# Editing a minibinder against an ABM domain-containing protein

The target was an ABM domain-containing protein from Flavobacteriales.

Target sequence: MNRLYIVALFHFKENYLDEALQLLEKLVAGTRKEEGCLQYDLVEDVDNKGIFFLMELWETAELHRQHSASEHLSEFRKNAAPLFESSTEVYRGSKVF

Starting binder: MLIVILIISRGGREISFRAFRSLSEAAERASRAFPGDEVQVFLWREPEPDEEGESKLLVAAEFTPEEFLEFARRLRERGLNR

The two are predicted to dock like this:
């Protein structure tokens, strides 16, 4: 089965970055315990304050789908929704090389 | 208060994520989904600003758009959040 690569982009309001990072820290800690989560790293755009990428690697697309349906992800979405400056973006890929 | 997390996916790709404070608004959004879309719903109850208590997840389910519209209609008929 091919592993699933995910890049999720978050753009937060600058004056709420501390709160956003607290929510993201909890999300990362919870997600790393999930079955099939092989990588889940939060990185910050080096040039743009408030723009973050989650670099994810999942053993299978089905295990990622289970993550997408998880209670803890929905809690993150609920709490983070008012903090976004713009819509989130998610890119899904499979390894080519 | 009630918070509805509505996620619409098409072909396994998330195309929309919205949080609503009413089932009616969530249903209106879902009514514009395409046949074949999948709808994930998380229904949270939050304490009011002047209340004590913790957030509670009341519903976590997957629907077709039509199934969610019927689910939302039934909950509204039972007096849950308009």
């Amino acid at each position: 089965m091919n592993r699933l690569y995910i890049v999720a982009l978050f753009h937060f309001k600058e004056n709420y970055l501390d709160e956003a990072l607290q929510l993201l820290e909890k999300l990362v800690a919870g997600t790393r315990k999930e079955e099939g989560c092989l990588q889940y790293d939060l990185v910050e755009d080096v040039d743009n304050k408030g723009i973050f990428f989650l670099m994810e690697l999942w053993e299978t697309a089905e295990l990622h789908r289970q993550h997408s349906a998880s209670e803890h992800l929905s809690e993150f979405r609920k709490n983070a929704a008012p903090l976004f400056e713009s819509s989130t973006e998610v890119y899904r890929g499979s390894k080519v090389f | 208060m009630l918070i509805v997390i509505l996620i619409i996916s098409r072909g396994g790709r998330e195309i929309s994520f919205r949080a609503f404070r009413s089932l009616s608004e969530a249903a209106e959004r879902a009514s514009r989904a395409f046949p074949g879309d999948e709808v994930q719903v998380f229904l949270w109850r939050e304490p009011e600003p002047d209340e004590e208590g913790e957030s509670k997840l009341l519903v976590a389910a997957e629907f077709t758009p039509e199934e969610f519209l019927e689910f939302a209609r039934r909950l509204r008929e039972r007096g849950l959040n308009r």

All structures and binding changes here were computed by a model, not measured.

## Design 1: E46D + S55Q + E62I

This design came out far behind the starting binder in the prediction and could not be placed reliably on the target. Binder Glu46 had formed a salt bridge with target Lys78, and binder Glu62 another with target Arg65, while binder Ser55 had only grazed that lysine. Shortening one acid and removing the other may have cost both bridges.

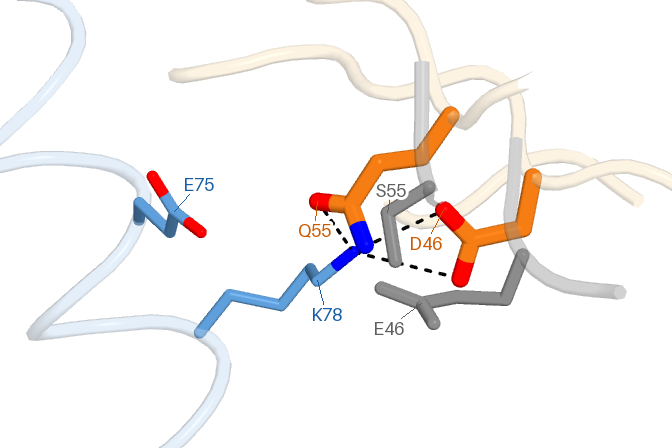
E46D and S55Q near target Glu75 and Lys78, with old side chains in gray, new ones in orange and target residues in blue. Each close-up shows one of several predicted models, with close polar atoms joined by dashes; the discussion ignores those that don't recur across predictions.

## Design 2: Q40W + F42D

The pair gave a predicted gain and became the parent for the next edits. On binder strand 3, Gln40 had hardly reached target Ser68 and Ala69, whereas the broad ring of Trp40 lay against both and against target Arg77. Binder Phe42 had rested on target Ala69 and Ser74; Asp42 instead hydrogen-bonded to that serine and formed a salt bridge with the arginine.

Binder Glu14 switched from target Arg77 to a hydrogen bond with target Thr88, and binder Phe17 gained contact with target Ala81. An acid for its charge and a ring to lie against plausibly suited the arginine, though neither edit was tested alone.

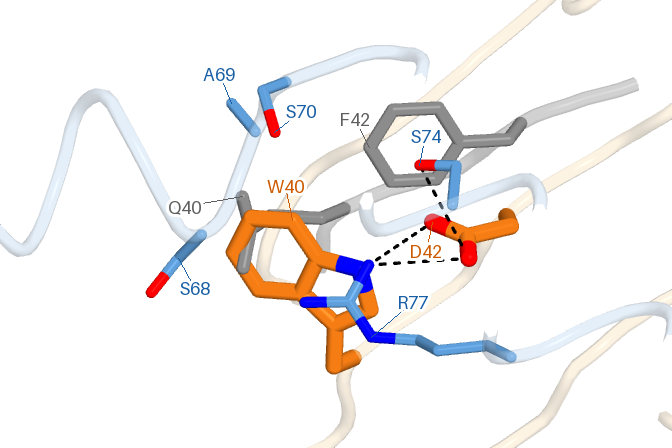
F42D and Q40W beside target Ser68, Ala69, Ser74 and Arg77.

## Design 3: E14A + F17V + E46Q

Predicted affinity was far lower than the parent's, and no dependable binding mode emerged. Binder Glu14 had hydrogen-bonded to target Thr88, binder Phe17 had nestled among target Arg77, Ala81, Phe84 and Thr88, and binder Glu46 had paired with target Lys78. The edits removed a hydrogen-bonding group, an aromatic ring and a paired charge, any of which might have mattered.

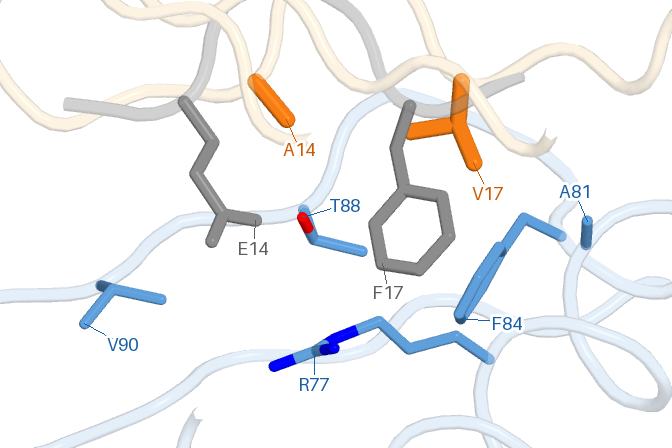
F17V and E14A with target Arg77, Ala81, Phe84, Thr88 and Val90.

## Design 4: G11R + S16V + R18E

A large predicted gain made this the new parent. The edited side chains did little directly: binder Arg11 brushed target Tyr91, binder Val16 lost the serine's faint contact with target Ser87, and binder position 18 stayed off the interface.

Elsewhere, binder Gly12 and Glu14 gained backbone hydrogen bonds to the backbone of target Val90 and Thr88, respectively, much as neighbouring strands pair. Binder Glu38 gained a salt bridge with target Arg92, while binder Arg13 left target Tyr91. The edits may have worked indirectly, by settling the backbone against the target.

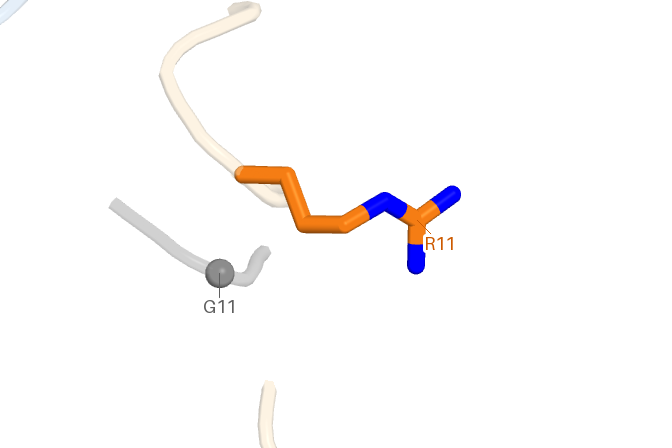
G11R, with no target residue near enough to draw.

## Design 5: F17L + D42E + N81R

These edits were predicted to weaken binding greatly. Binder Leu17 kept target Arg77 but lost the ring's contacts with target Ala81, Phe84 and Thr88, and the backbone bonds to target Thr88 and Val90 disappeared. Binder Glu42 preserved the aspartate's interactions, and binder position 81 remained out of contact. Suspicion therefore fell on the smaller side chain at 17, although the longer acid could also have shifted the binder.

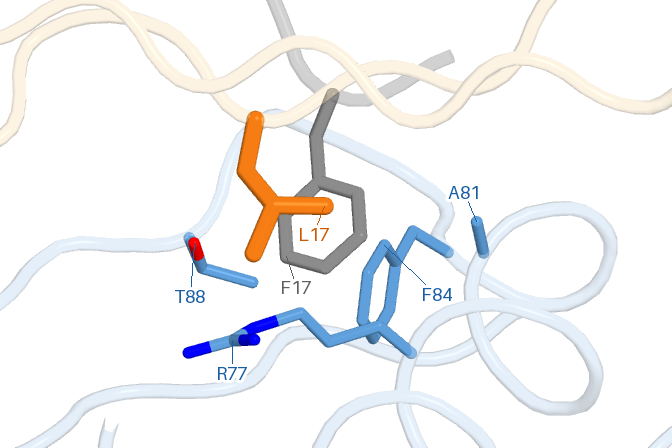
F17L among target Arg77, Ala81, Phe84 and Thr88.

## Design 6: R21E + R74V

The result was a predicted loss. Neither binder position, 21 in a loop or 74 in helix 2, held a stable target contact before or after. The salt bridge from binder Glu38 to target Arg92 disappeared, but the contacts did not show why.

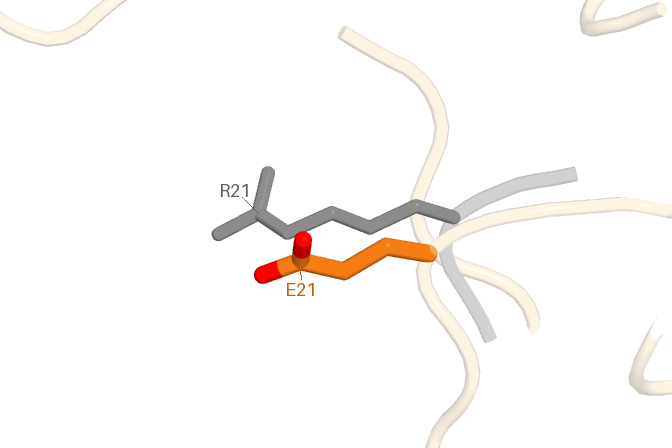
R21E, with no target residue in drawing range.

## Design 7: R11E + G12D + I15V

This combination came out behind the parent in the prediction. Binder Asp12 kept the glycine's backbone bond to target Val90 and added contact with target Tyr91. However, binder positions 11 and 15 lost their light touches on target Tyr91 and Ser87, and binder Glu38 again parted from target Arg92. Added negative charge near target Glu89 may have been unfavorable.

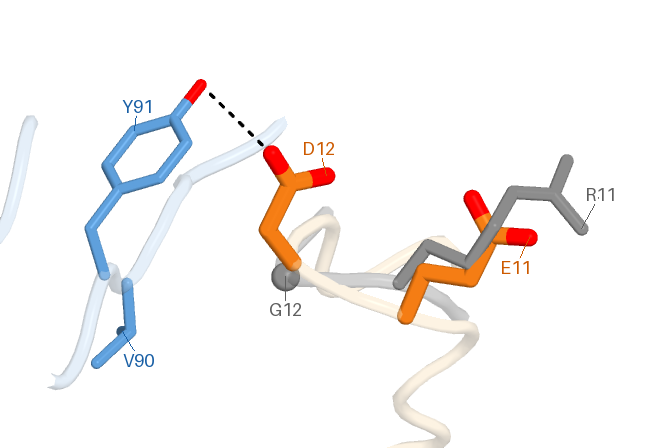
G12D and R11E near target Val90 and Tyr91.

## Design 8: F20Y + R45D

Predicted affinity was essentially unchanged, and the parent was retained. Both binder positions lay on strands that met the target, yet neither the old nor the new side chains engaged it, which probably explained the tolerance.

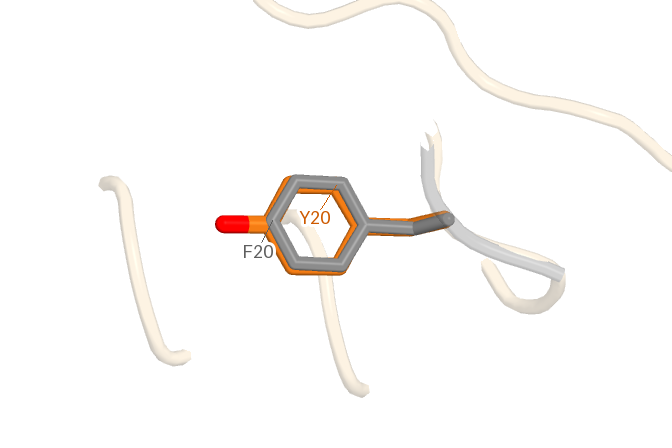
F20Y, with no target residue close enough to show.

## Design 9: R21E + E25D + E52D

These edits were expected to hurt binding. None of these binder positions, in loops and helix 1, had a lasting target contact in either form. Binder Ile3 gained contact with target Lys78, but the bridge from binder Glu38 to target Arg92 was lost. Design 6 shared that loss and R21E, suggesting an indirect cost of the charge reversal without isolating it.

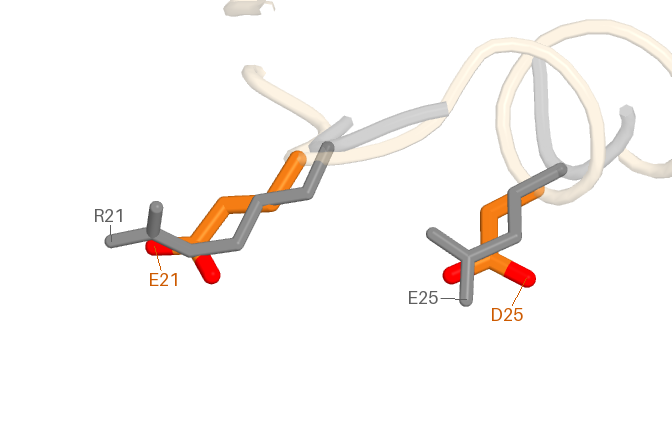
R21E and E25D, with no target residue near enough to appear.

## Design 10: E14Q + F17M + R78A

The predicted loss was large. Binder Met17 reached target Arg77 and Phe84 but no longer Ala81 or Thr88. Binder Gln14 still hydrogen-bonded to target Thr88, yet the backbone pairing with target Thr88 and Val90 was gone. Binder Glu38 also lost target Arg92, and binder Trp40 lost target Arg77; binder position 78 made no contact either way. Like leucine, flexible methionine seemed a poor stand-in for the flat ring.

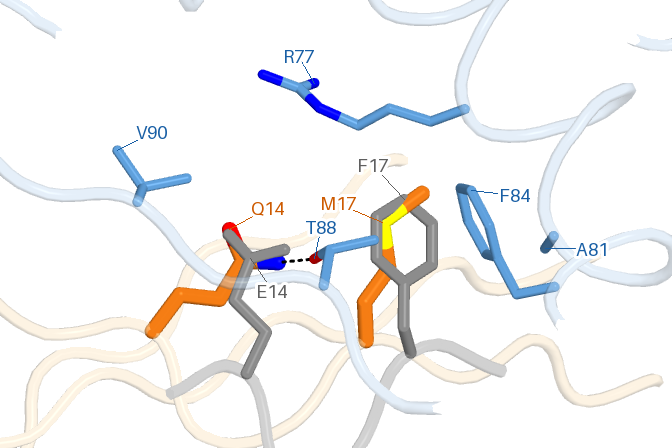
F17M and E14Q beside target Arg77, Ala81, Phe84, Thr88 and Val90.

## Design 11: G36D + R74V

Predicted affinity was lower than the parent's. Both binder positions stayed off the interface, and no contact change explained the result. R74V had also appeared in design 6, likewise alongside another edit.

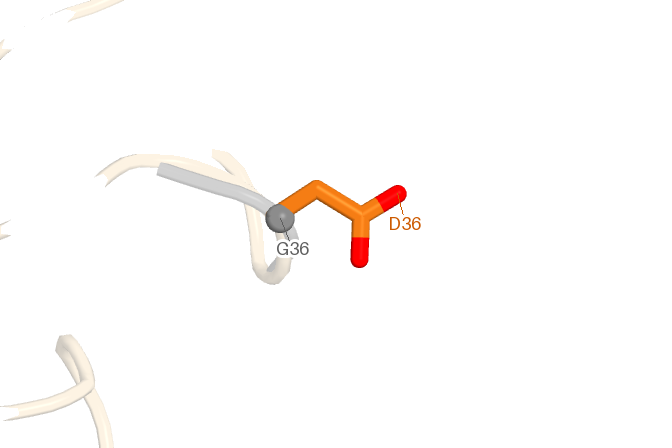
G36D, with no target residue within drawing distance.

## Design 12: F34A + R45D

The design came out about level in the prediction, so the parent stayed. Neither edited binder position engaged the target before or after. Binder Arg13 lost its salt bridge with target Glu89, which suggested that this charge pair contributed little.

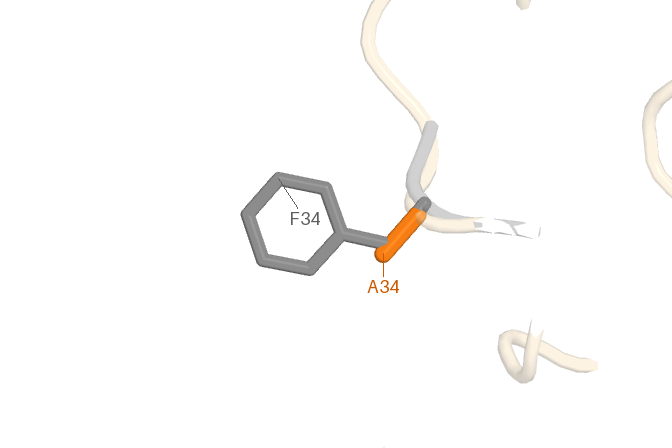
F34A, with no target residue close enough to include.

## Design 13: I3G + R13L + R76I

This set was predicted to strengthen binding and became the parent. On binder strand 2, Leu13 kept the arginine's packing against target Ser87 and Glu89 while giving up the salt bridge, so a nonpolar side chain apparently sufficed. Binder positions 3 and 76 had no persistent target contact before or after. The contacts did not reveal which edit produced the gain.

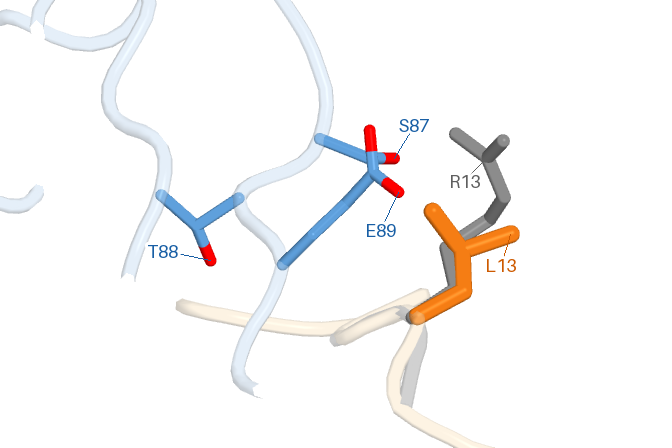
R13L alongside target Ser87, Thr88 and Glu89.

## Design 14: R11G + L13R + S22K

Against the new parent, this was a predicted loss. Binder Arg13 recovered its bridge to target Glu89 but lacked the leucine's contact with target Ser87. Binder position 11 still only skimmed target Tyr91, and binder position 22 remained clear of the target. This fitted a preference for leucine at 13, though the other edits could have contributed.

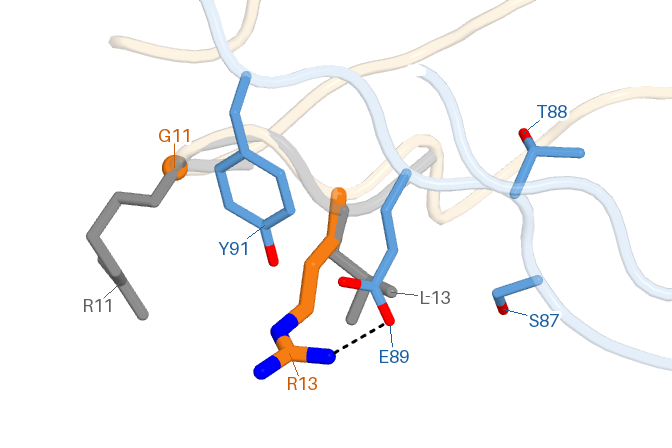
L13R and R11G with target Ser87, Thr88, Glu89 and Tyr91.

## Design 15: R11E + D42A + E46D

These edits were expected to hurt binding severely, and the model found no convincing placement. Alanine could not reproduce binder Asp42's hydrogen bond to target Ser74 or its bridge to target Arg77. Binder Asp46 may have been too short to hold target Lys78, as suspected in design 1, and R11E reversed a charge beside target Tyr91. Their effects could not be separated.

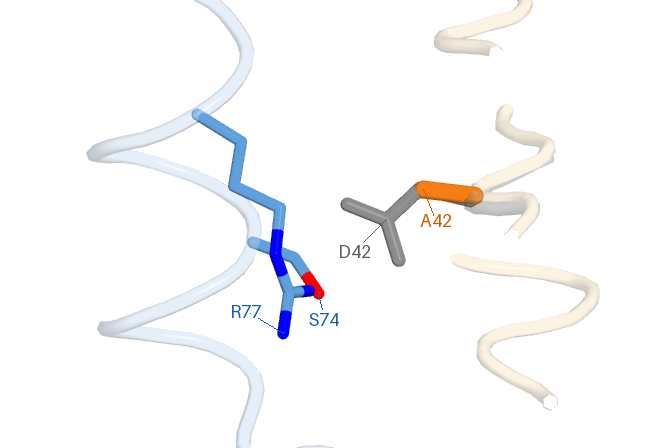
D42A near target Ser74 and Arg77, with the variant laid onto the parent's pose.

## Design 16: I5N + E14R + F17P

The design fell far behind the parent in the prediction. Binder Asn5 only grazed target Lys78, where isoleucine had packed. Binder Arg14 kept the backbone bond to target Thr88 but lost the glutamate's other contacts there. Binder Pro17 retained target Ala81 and Phe84 while losing Arg77 and Thr88, and, lacking a backbone NH, may have disturbed strand 2. Binder Ser55 gained a hydrogen bond to target Lys78, but binder Glu38 lost target Arg92.

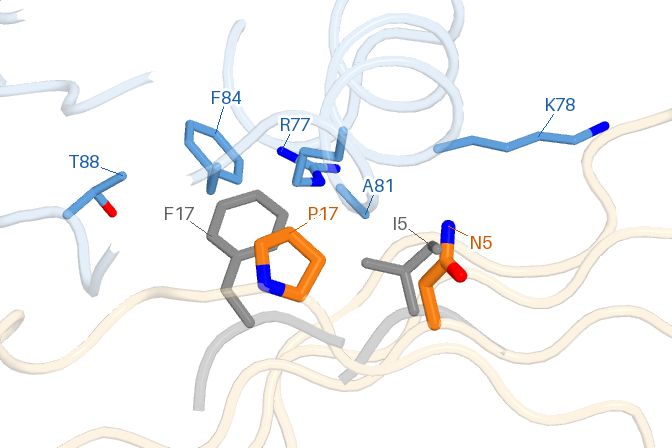
F17P and I5N among target Arg77, Lys78, Ala81, Phe84 and Thr88.

## The final design and what the target wants

Design 13 was the best overall, with predicted affinity far higher than the start's and a confidently modelled interface. It carried I3G + G11R + R13L + S16V + R18E + Q40W + F42D + R76I.

Final binder: MLGVILIISRRGLEIVFEAFRSLSEAAERASRAFPGDEVWVDLWREPEPDEEGESKLLVAAEFTPEEFLEFARRLIERGLNR

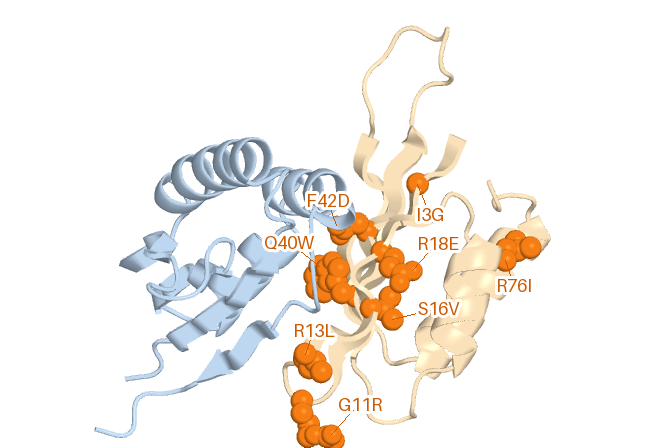
The final complex, with the target in pale blue, the binder in pale orange and side chains that differ from the start as orange spheres.

Along the target's helical face, the predictions favored aromatic rings combined with well-placed acids. Binder Phe17 covered target Arg77, Ala81, Phe84 and Thr88; binder Trp40 covered target Ser68, Ala69 and Arg77; and binder Trp44, never edited, lay on target Ser74, Glu75 and Lys78. The binder's Asp42, Glu46 and Glu38 paired with the target's Arg77, Lys78 and Arg92, respectively, and nonpolar binder Ile5 rested against that lysine.

Along target residues 87 to 90, they favored backbone pairing through binder positions 12 and 14, with leucine packing at 13 and a hydrogen-bonding glutamate at 14.

Because edits always came in groups, the cautions are inferences. The predictions argued against replacing binder Phe17 with a nonaromatic residue, substituting Glu14, shortening or neutralizing Glu46, removing the acid at 42, or adding acids at 11 and 12. Even binder edits away from the interface were not always free: every design with R21E or R74V gave a predicted loss.